The binder covered a patch of strands and adjoining loops on an acyl-CoA thioesterase from Alphaproteobacteria, a surface where small hydrophobic side chains lay among several arginines. The binder itself was a 65-residue minibinder of three helices.

Target sequence: MSTTKQQAFLVPDPFILPIAVRAADIDDFGHVNNVVYLGWVARAAWAHSKALGFDFEAYRALDCGFVVTRHEIDYRAACPPDTTALIATWITHNDGRVRLRRRFQICLESTRETLAYAMTEFATIKISTGRACRMPASFKTGYPANPDLESAFTDLR

Starting binder: SERIPTSEEVFEAWGLYVEYSEAIEAVGNKDPELRKELEELAEKVWEAIIKYLKKNGFYEFFVRQ

Modelled complex:
């Protein structure tokens, strides 16, 4: 009997969204289609925002929300069928003005093997006008960032 | 400008648009000539932001508010 070596998350204290892999996610090669990972990243970001107290009603009340300006995804391993993925996210930058950055790590639940790393950058818009705006003070405090985590992700090569 | 900004330049433009927007609000109707000048500058910055969003495939997201 041998144990599979489990990898820890790259940095501590993630928000984690578990996602059960669906049959519809699997491509003709028998693994999760790479495009599906982007959907998982978006769902994890939204779930974390809601856990921080920012659902769509909160955004409407503040008349401010986030739009994506950039995604990066680095695919490390294929995701097999009949598994659960863990989508971990951290906020690594919040300038308190217009910009928020998240980093992501996607792992298999069973082995904790890393499947992908991702990054998403967001900018603030006024919902009523669709134009750029300054984030409200509640975004600055309510989306706490730990910028010390950034080097772990940028050093990955 | 006809050049499409980089990712980092788009965040600088985002901040600049916000500063122009706040200046426009502060001027209000007290100085119509200054307000018009600020509005023209803000729109030029906004056009640069839109060029970035179109180039990178985010424009459709953006306009579906």
């Amino acid at each position: 009997m041998s144990t599979t070596k489990q990898q820890a998350f790259l940095v501590p204290d993630p928000f984690i969204l578990p996602i059960a892999v669906r049959a519809a996610d699997i491509d003709d090669f028998g693994h999760v289609n790479n495009v599906v990972y982007l959907g998982w990243v978006a769902r994890a970001a939204w779930a974390h925002s809601k856990a921080l107290g920012f659902d769509f009603e909160a955004y409407r009340a503040l008349d401010c929300g986030f739009v994506v300006t950039r995604h990066e995804i680095d695919y490390r391993a294929a995701c097999p069928p009949d598994t659960t993925a863990l989508i971990a996210t951290w906020i690594t930058h919040n300038d308190g003005r217009v910009r928020l950055r998240r980093r992501f790590q996607i792992c298999l639940e069973s082995t904790r093997e890393t499947l992908a790393y991702a990054m998403t950058e967001f900018a603030t818009i006024k919902i009523s006008t669709g134009r750029a705006c300054r984030m409200p003070a509640s975004f600055k405090t309510g989306y706490p960032a730990n910028p010390d985590l950034e080097s772990a992700f940028t050093d990955l090569r | 400008s006809e050049r499409i900004p980089t990712s980092e330049e788009v965040f600088e433009a985002w901040g600049l648009y916000v500063e122009y927007s706040e200046a426009i609000e502060a001027v209000g109707n007290k100085d119509p000539e200054l307000r018009k000048e600020l509005e023209e500058l803000a729109e030029k910055v906004w056009e640069a932001i839109i060029k970035y969003l179109k180039k990178n495939g985010f424009y459709e997201f953006f306009v579906r508010q």

Nothing here was measured; all structures and outcomes were computed. Each candidate was made from, and compared with, the current lead, initially the starting binder. Residues named with numbers up to 65 belong to the binder, and those with higher numbers to the target.

With G15→Y + W46→L + Y52→S, the binder was predicted to hold the target far less firmly. G15, in the first helix, had grazed the target's R97 and V98. In the second helix, W46 had rested on R131 and A132, and Y52 had lain against T69, hydrogen-bonding to its backbone. No reliable pose emerged, so crowding at position 15 could not be separated from the loss of aromatic packing.

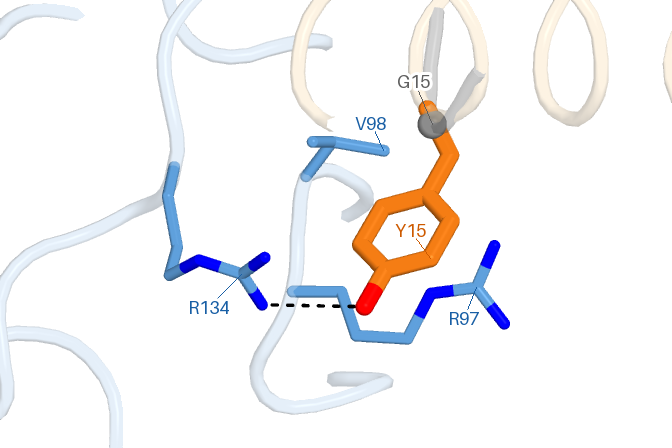
G15→Y near target residues R97, V98 and R134, with the old side chain in gray, the new in orange and the target's residues in blue. Here and below, any dashes link polar atoms that lie close in one sampled model; the description keeps to bonds found in a majority of the models.

With E22→L + E43→H + F58→Q, the modelled grip was much worse. The binder's glutamates had formed salt bridges with the target's R134 and R131 respectively, while F58, in the third helix, had covered V68, T69 and R70. The candidate could not be placed with confidence; lost charge pairing and lost packing were both plausible causes.

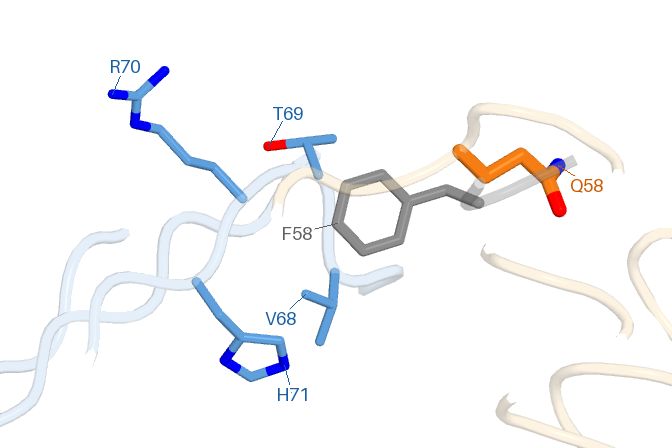
F58→Q beside target residues V68, T69, R70 and H71.

Swapping in A26→E gave a candidate expected to bind much like the current lead, and it was not kept. Neither side chain at this first-helix position made steady contact with the target, which probably explained the indifference to an added charge.

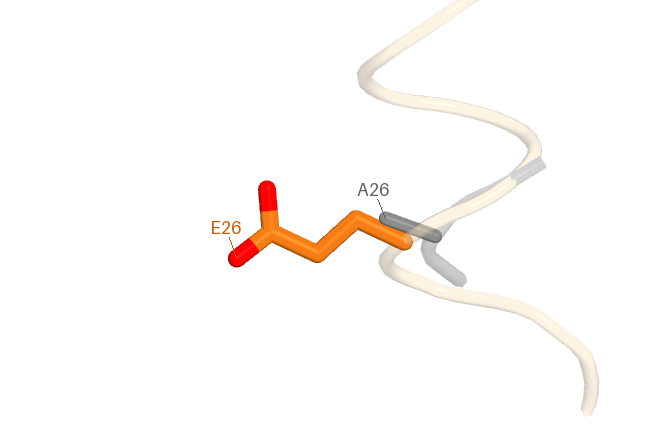
A26→E, with no target residue near enough to be drawn.

Per the model, binding after F11→Y + E22→F + E43→K moved sharply downward. F11, in the first helix, had nestled among the target's T69, R99, E121, F122 and A123. The swaps added a hydroxyl to that ring, removed the acid facing R134 and put a positive charge where E43 had paired with R131. Without a dependable pose, none could be singled out.

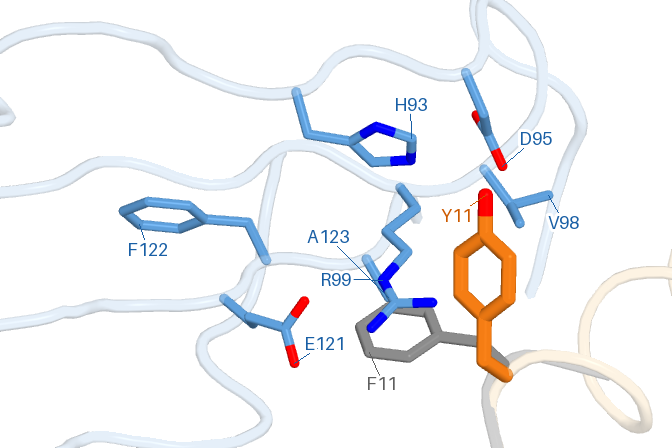
F11→Y, overlaid on the earlier pose, among target residues including R99, E121, F122 and A123.

When introduced into this binder, S7→N had essentially no effect on predicted binding. The serine, early in the first helix, had only brushed the target's R70 and E121. The longer asparagine settled against R70, apparently to little advantage, and the starting binder remained the current lead.

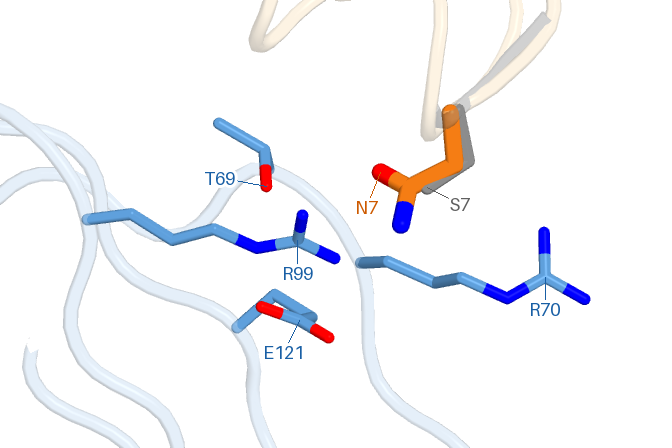
S7→N with target residues T69, R70, R99 and E121.

With W46→F, the binder held the target less firmly in the model. Tryptophan had spanned the target's R131 and A132, whereas phenylalanine reached only R131. The broader indole ring seemed to cover this loop in a way that a smaller aromatic could not.

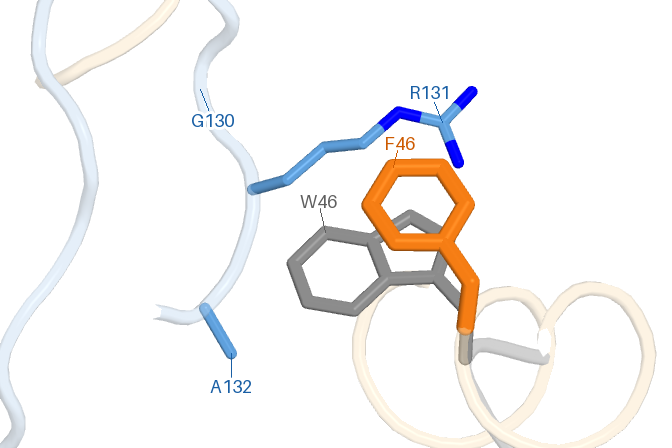
W46→F against target residues G130, R131 and A132.

With E22→D + F62→V + Q65→M, the computed grip was about the same. Aspartate preserved the salt bridge to the target's R134, which the binder's E19 now also engaged. In the third helix, valine kept the contact of F62 with V67 but lost I125 and G130, while the terminal methionine lay on F66 and V67, where glutamine had merely skimmed I127. Gains and losses may have cancelled, and the swaps were not retained.

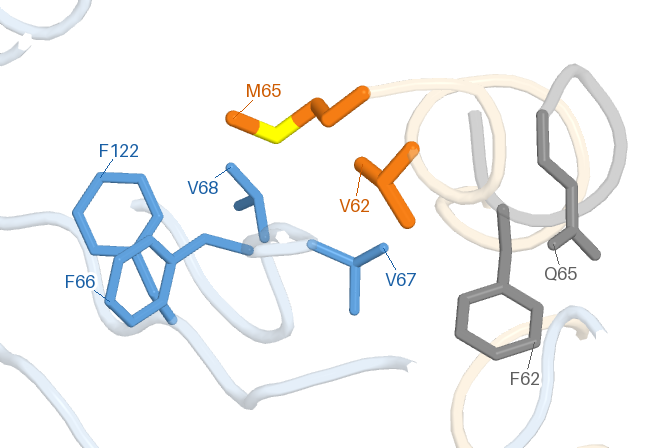
Q65→M and F62→V near target residues F66, V67, V68 and F122, with the old binder overlaid on the new pose.

Swapping in F58→P left a far weaker predicted binder. The ring that had covered the target's V68, T69 and R70 was gone, and no trustworthy pose remained. Proline also lacks the backbone amide hydrogen used in helical bonding, so it may have distorted the third helix as well.

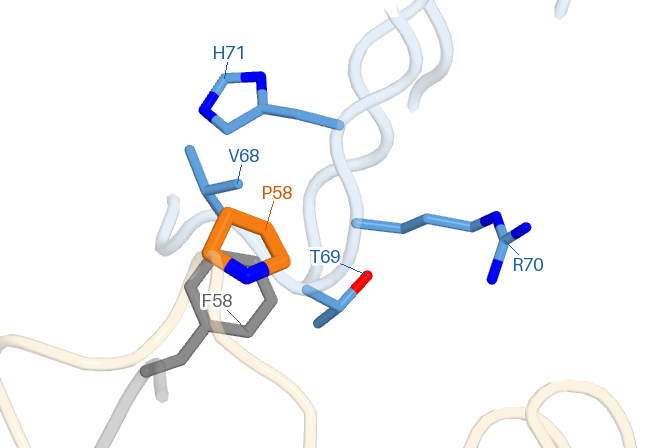
F58→P, overlaid on the earlier pose, beside target residues V68 to H71.

Predicted binding after F61→Q moved upward, and this candidate became the current lead. The third-helix phenylalanine had made no lasting target contact, but glutamine lay against V67 and V68 and hydrogen-bonded to the backbone of V68. An amide can satisfy a strand's exposed backbone groups as a phenyl ring cannot, which likely accounted for the gain.

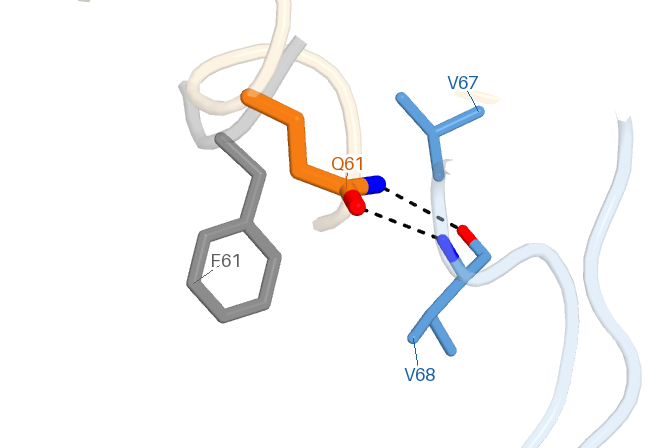
F61→Q with target residues V67 and V68.

When introduced into the new lead, Y17→D + E19→W + Q61→M severely impaired predicted binding. In the first helix, Y17 had hydrogen-bonded to the target's R131 and leaned on both R131 and A132, while E19 had paired with R97 and R134. Methionine could not reproduce the hydrogen bond from Q61 to V68. Several polar interactions were thus at stake together, and the resulting pose was too uncertain to interpret.

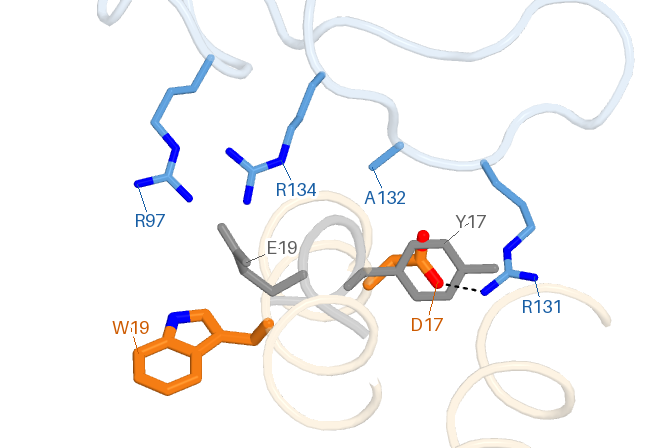
Y17→D and E19→W near target residues R97, R131, A132 and R134.

With E8→W + F11→T + E22→D, the binder was expected to hold the target much less firmly. Tryptophan gave up the salt bridge from E8 to the target's R99 and found no steady partner. Threonine touched only R99, abandoning T69, E121, F122 and A123, and new contacts from the binder's W14 to T69 and V18 to V98 did not compensate. Because D22 still paired with R134, the swaps at 8 and 11 were the likelier causes.

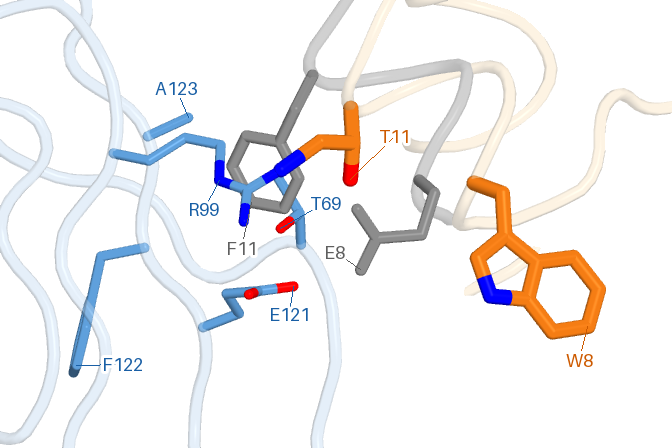
F11→T and E8→W with target residues T69, R99, E121, F122 and A123.

With Y17→D alone, the predicted grip was far worse, and the binder had no well-defined placement. An acid might seem a natural partner for the target's R131, but aspartate is short and favors helices poorly. It probably could not replace a ring that had covered R131 and A132 while carrying a hydroxyl out to the arginine.

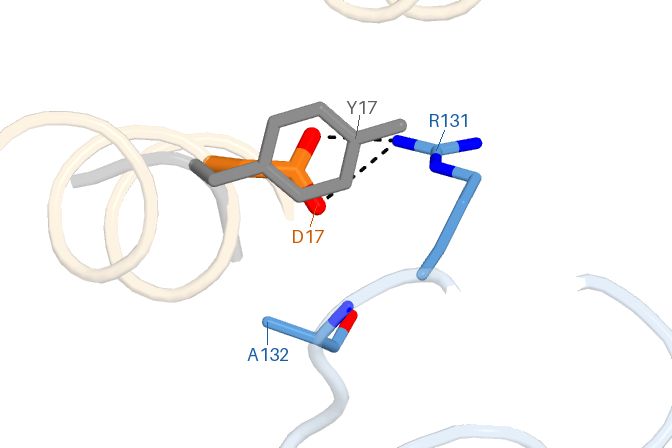
Y17→D beside target residues R131 and A132.

Swapping in F11→D + W14→A + W46→Y produced a much weaker binder in the model. W14, in the first helix, had sat among the target's V67, V98, A123 and A132 and hydrogen-bonded to the backbone of T124. Alanine would leave that space largely empty, aspartate at 11 would face the like-charged E121, and tyrosine at 46 would offer R131 and A132 a smaller ring. These remained inferences, since no convincing pose was found.

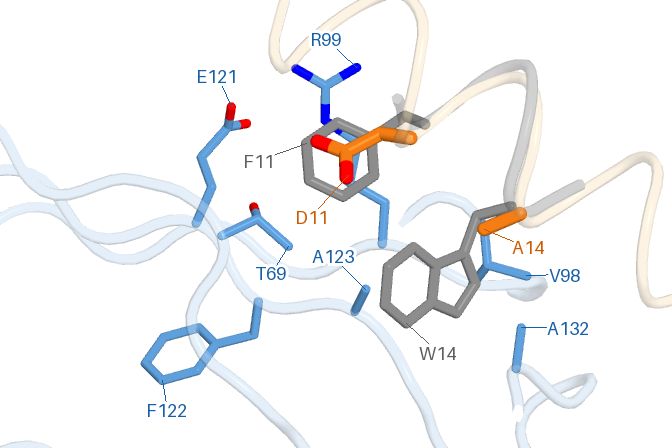
W14→A and F11→D, overlaid on the earlier pose, among target residues including V98, R99, E121, A123 and A132.

Per the model, binding after Y17→L fell steeply. Leucine still touched the target's A132 but lost both the packing and the hydrogen bond with R131. Elsewhere, the binder's W46 lost contact with A132, and G15 lost a backbone hydrogen bond to R97. Taken with the aspartate result, this suggested that neither charge nor hydrophobicity alone could stand in for tyrosine.

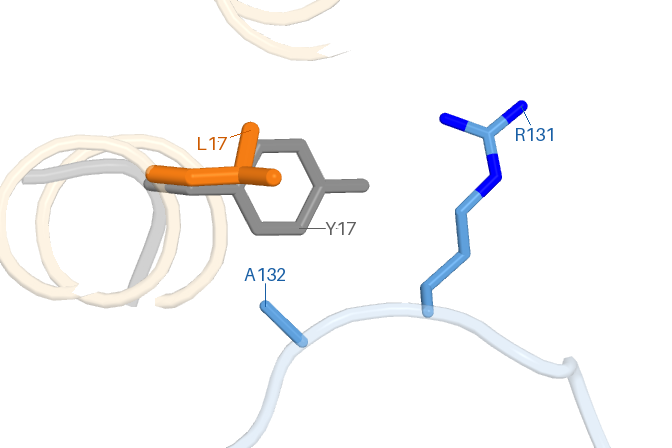
Y17→L beside target residues R131 and A132.

When introduced together, S7→N + A23→Q + K51→R improved predicted binding, and all were carried forward alongside F61→Q. N7 rested on the target's R70, which serine had scarcely reached, and the binder's E8 no longer sat close to the like-charged E121. Positions 23 and 51 made no steady target contact before or after. Since S7→N alone had been neutral in the starting binder, the contacts did not fully explain the gain, and no single swap could be credited.

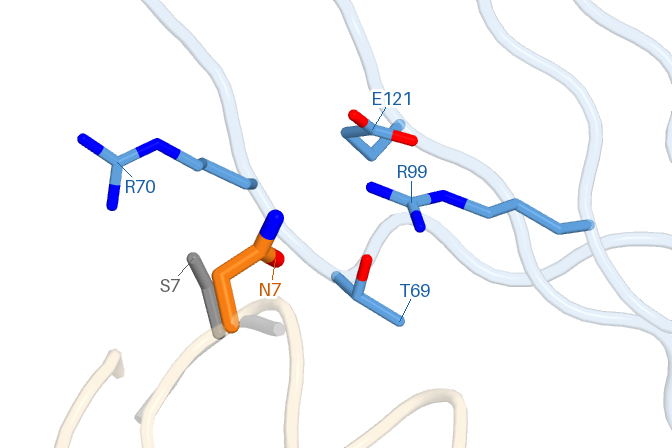
S7→N near target residues T69, R70, R99 and E121.

With N7→Y + F11→E + V18→K, the binder was computed to hold the target far less firmly. N7 had touched the target's R70, F11 had lain against E121 and its neighbors, and V18, also in the first helix, had fitted against A132, C133 and R134. The new pose was unreliable, but an acid near E121 and a lysine near R134 could each have replaced nonpolar packing with repulsion.

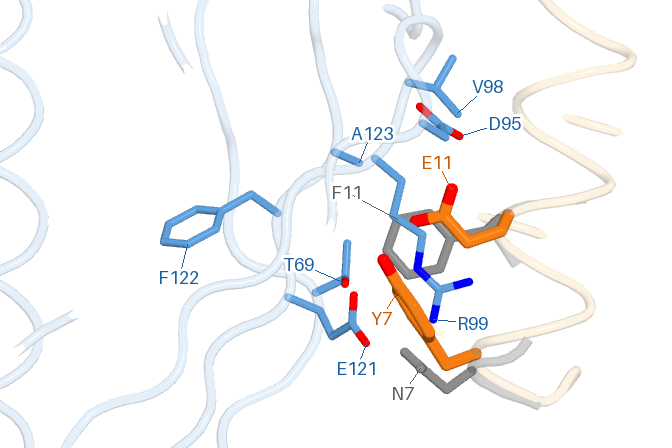
F11→E and N7→Y, overlaid on the earlier pose, with target residues including T69, R99, E121 and F122.

With E22→K + E43→M + F62→P, the modelled grip was much worse. The acids that had paired with the target's R134 and R131 were removed, one for a positive residue, and proline replaced the ring lying on V67, I125 and G130. Charge mismatch and helix distortion may both have contributed, though no secure pose was available to show it.

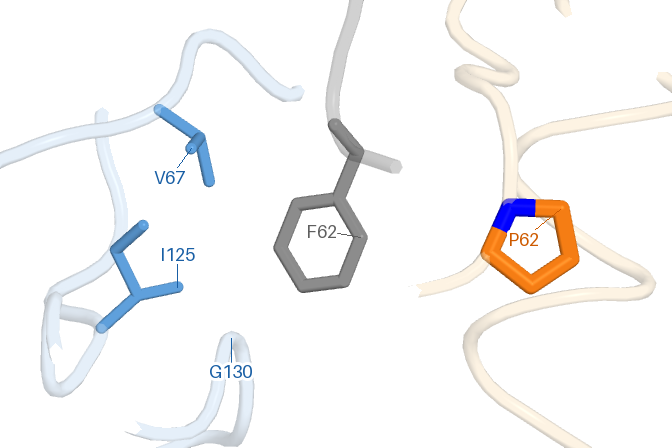
F62→P, overlaid on the earlier pose, near target residues V67, I125 and G130.

Swapping in E22→Y gave a far weaker predicted binder. Tyrosine lay against the target's R134 but could not form the glutamate's salt bridge. A new hydrogen bond from the binder's N7 to T69, and added packing of W14 on I125 and W46 on G130, did not offset the change. As aspartate had preserved the bridge in earlier candidates, negative charge appeared to be what mattered here.

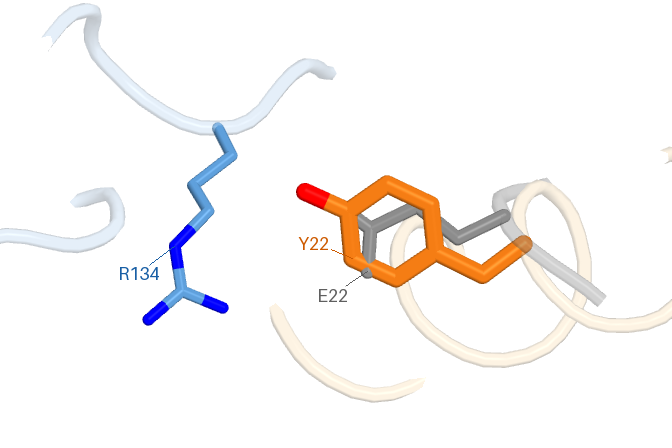
E22→Y beside target residue R134.

Computed binding after F62→L moved upward, and the swap was kept. Phenylalanine had touched the target's V67, I125 and G130, whereas leucine touched only I125. However, the neighboring Q61 regained its packing on V67 and V68 and its hydrogen bond to the V68 backbone, which had lapsed in the preceding lead. The smaller side chain may have let the third helix sit better against that strand.

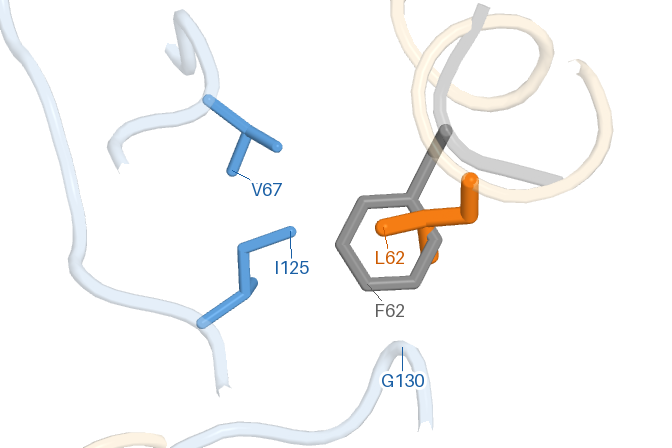
F62→L with target residues V67, I125 and G130.

This candidate was the best overall. It carried S7→N + A23→Q + K51→R + F61→Q + F62→L, had a confidently modelled interface, and was predicted to bind far better than the starting binder.

Final binder: SERIPTNEEVFEAWGLYVEYSEQIEAVGNKDPELRKELEELAEKVWEAIIRYLKKNGFYEQLVRQ

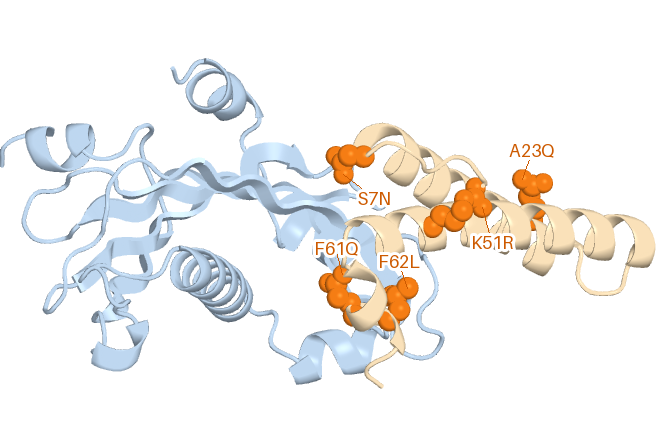
The whole final complex, with the target in pale blue, the binder in pale orange and the side chains that differ from the start as orange spheres.

Taken together, the predictions favored a binder that combined aromatic packing with acids facing the target's arginines. Single swaps gave the clearest guidance: tyrosine at 17 and tryptophan at 46 over the target's R131 and A132, an acid at 22 for R134, and phenylalanine at 58 along V68 to H71, although only proline was tested there in isolation. The third helix also did better with glutamine at 61, bonding to the V68 backbone, and leucine at 62, against I125.

Other preferences rested on contacts and combined swaps, and were less certain. They included F11 and W14 on the strands around the target's A123, a compact nonpolar V18 against A132 to R134, Y52 bonding to the T69 backbone, and acids at 8 and 43 for R99 and R131. Position 7 accepted serine or asparagine, and position 26 tolerated a charge. The predictions disfavored candidates that shrank or charged the aromatics at 11, 14, 17 and 46, removed the acids paired with arginines, or placed proline in the third helix.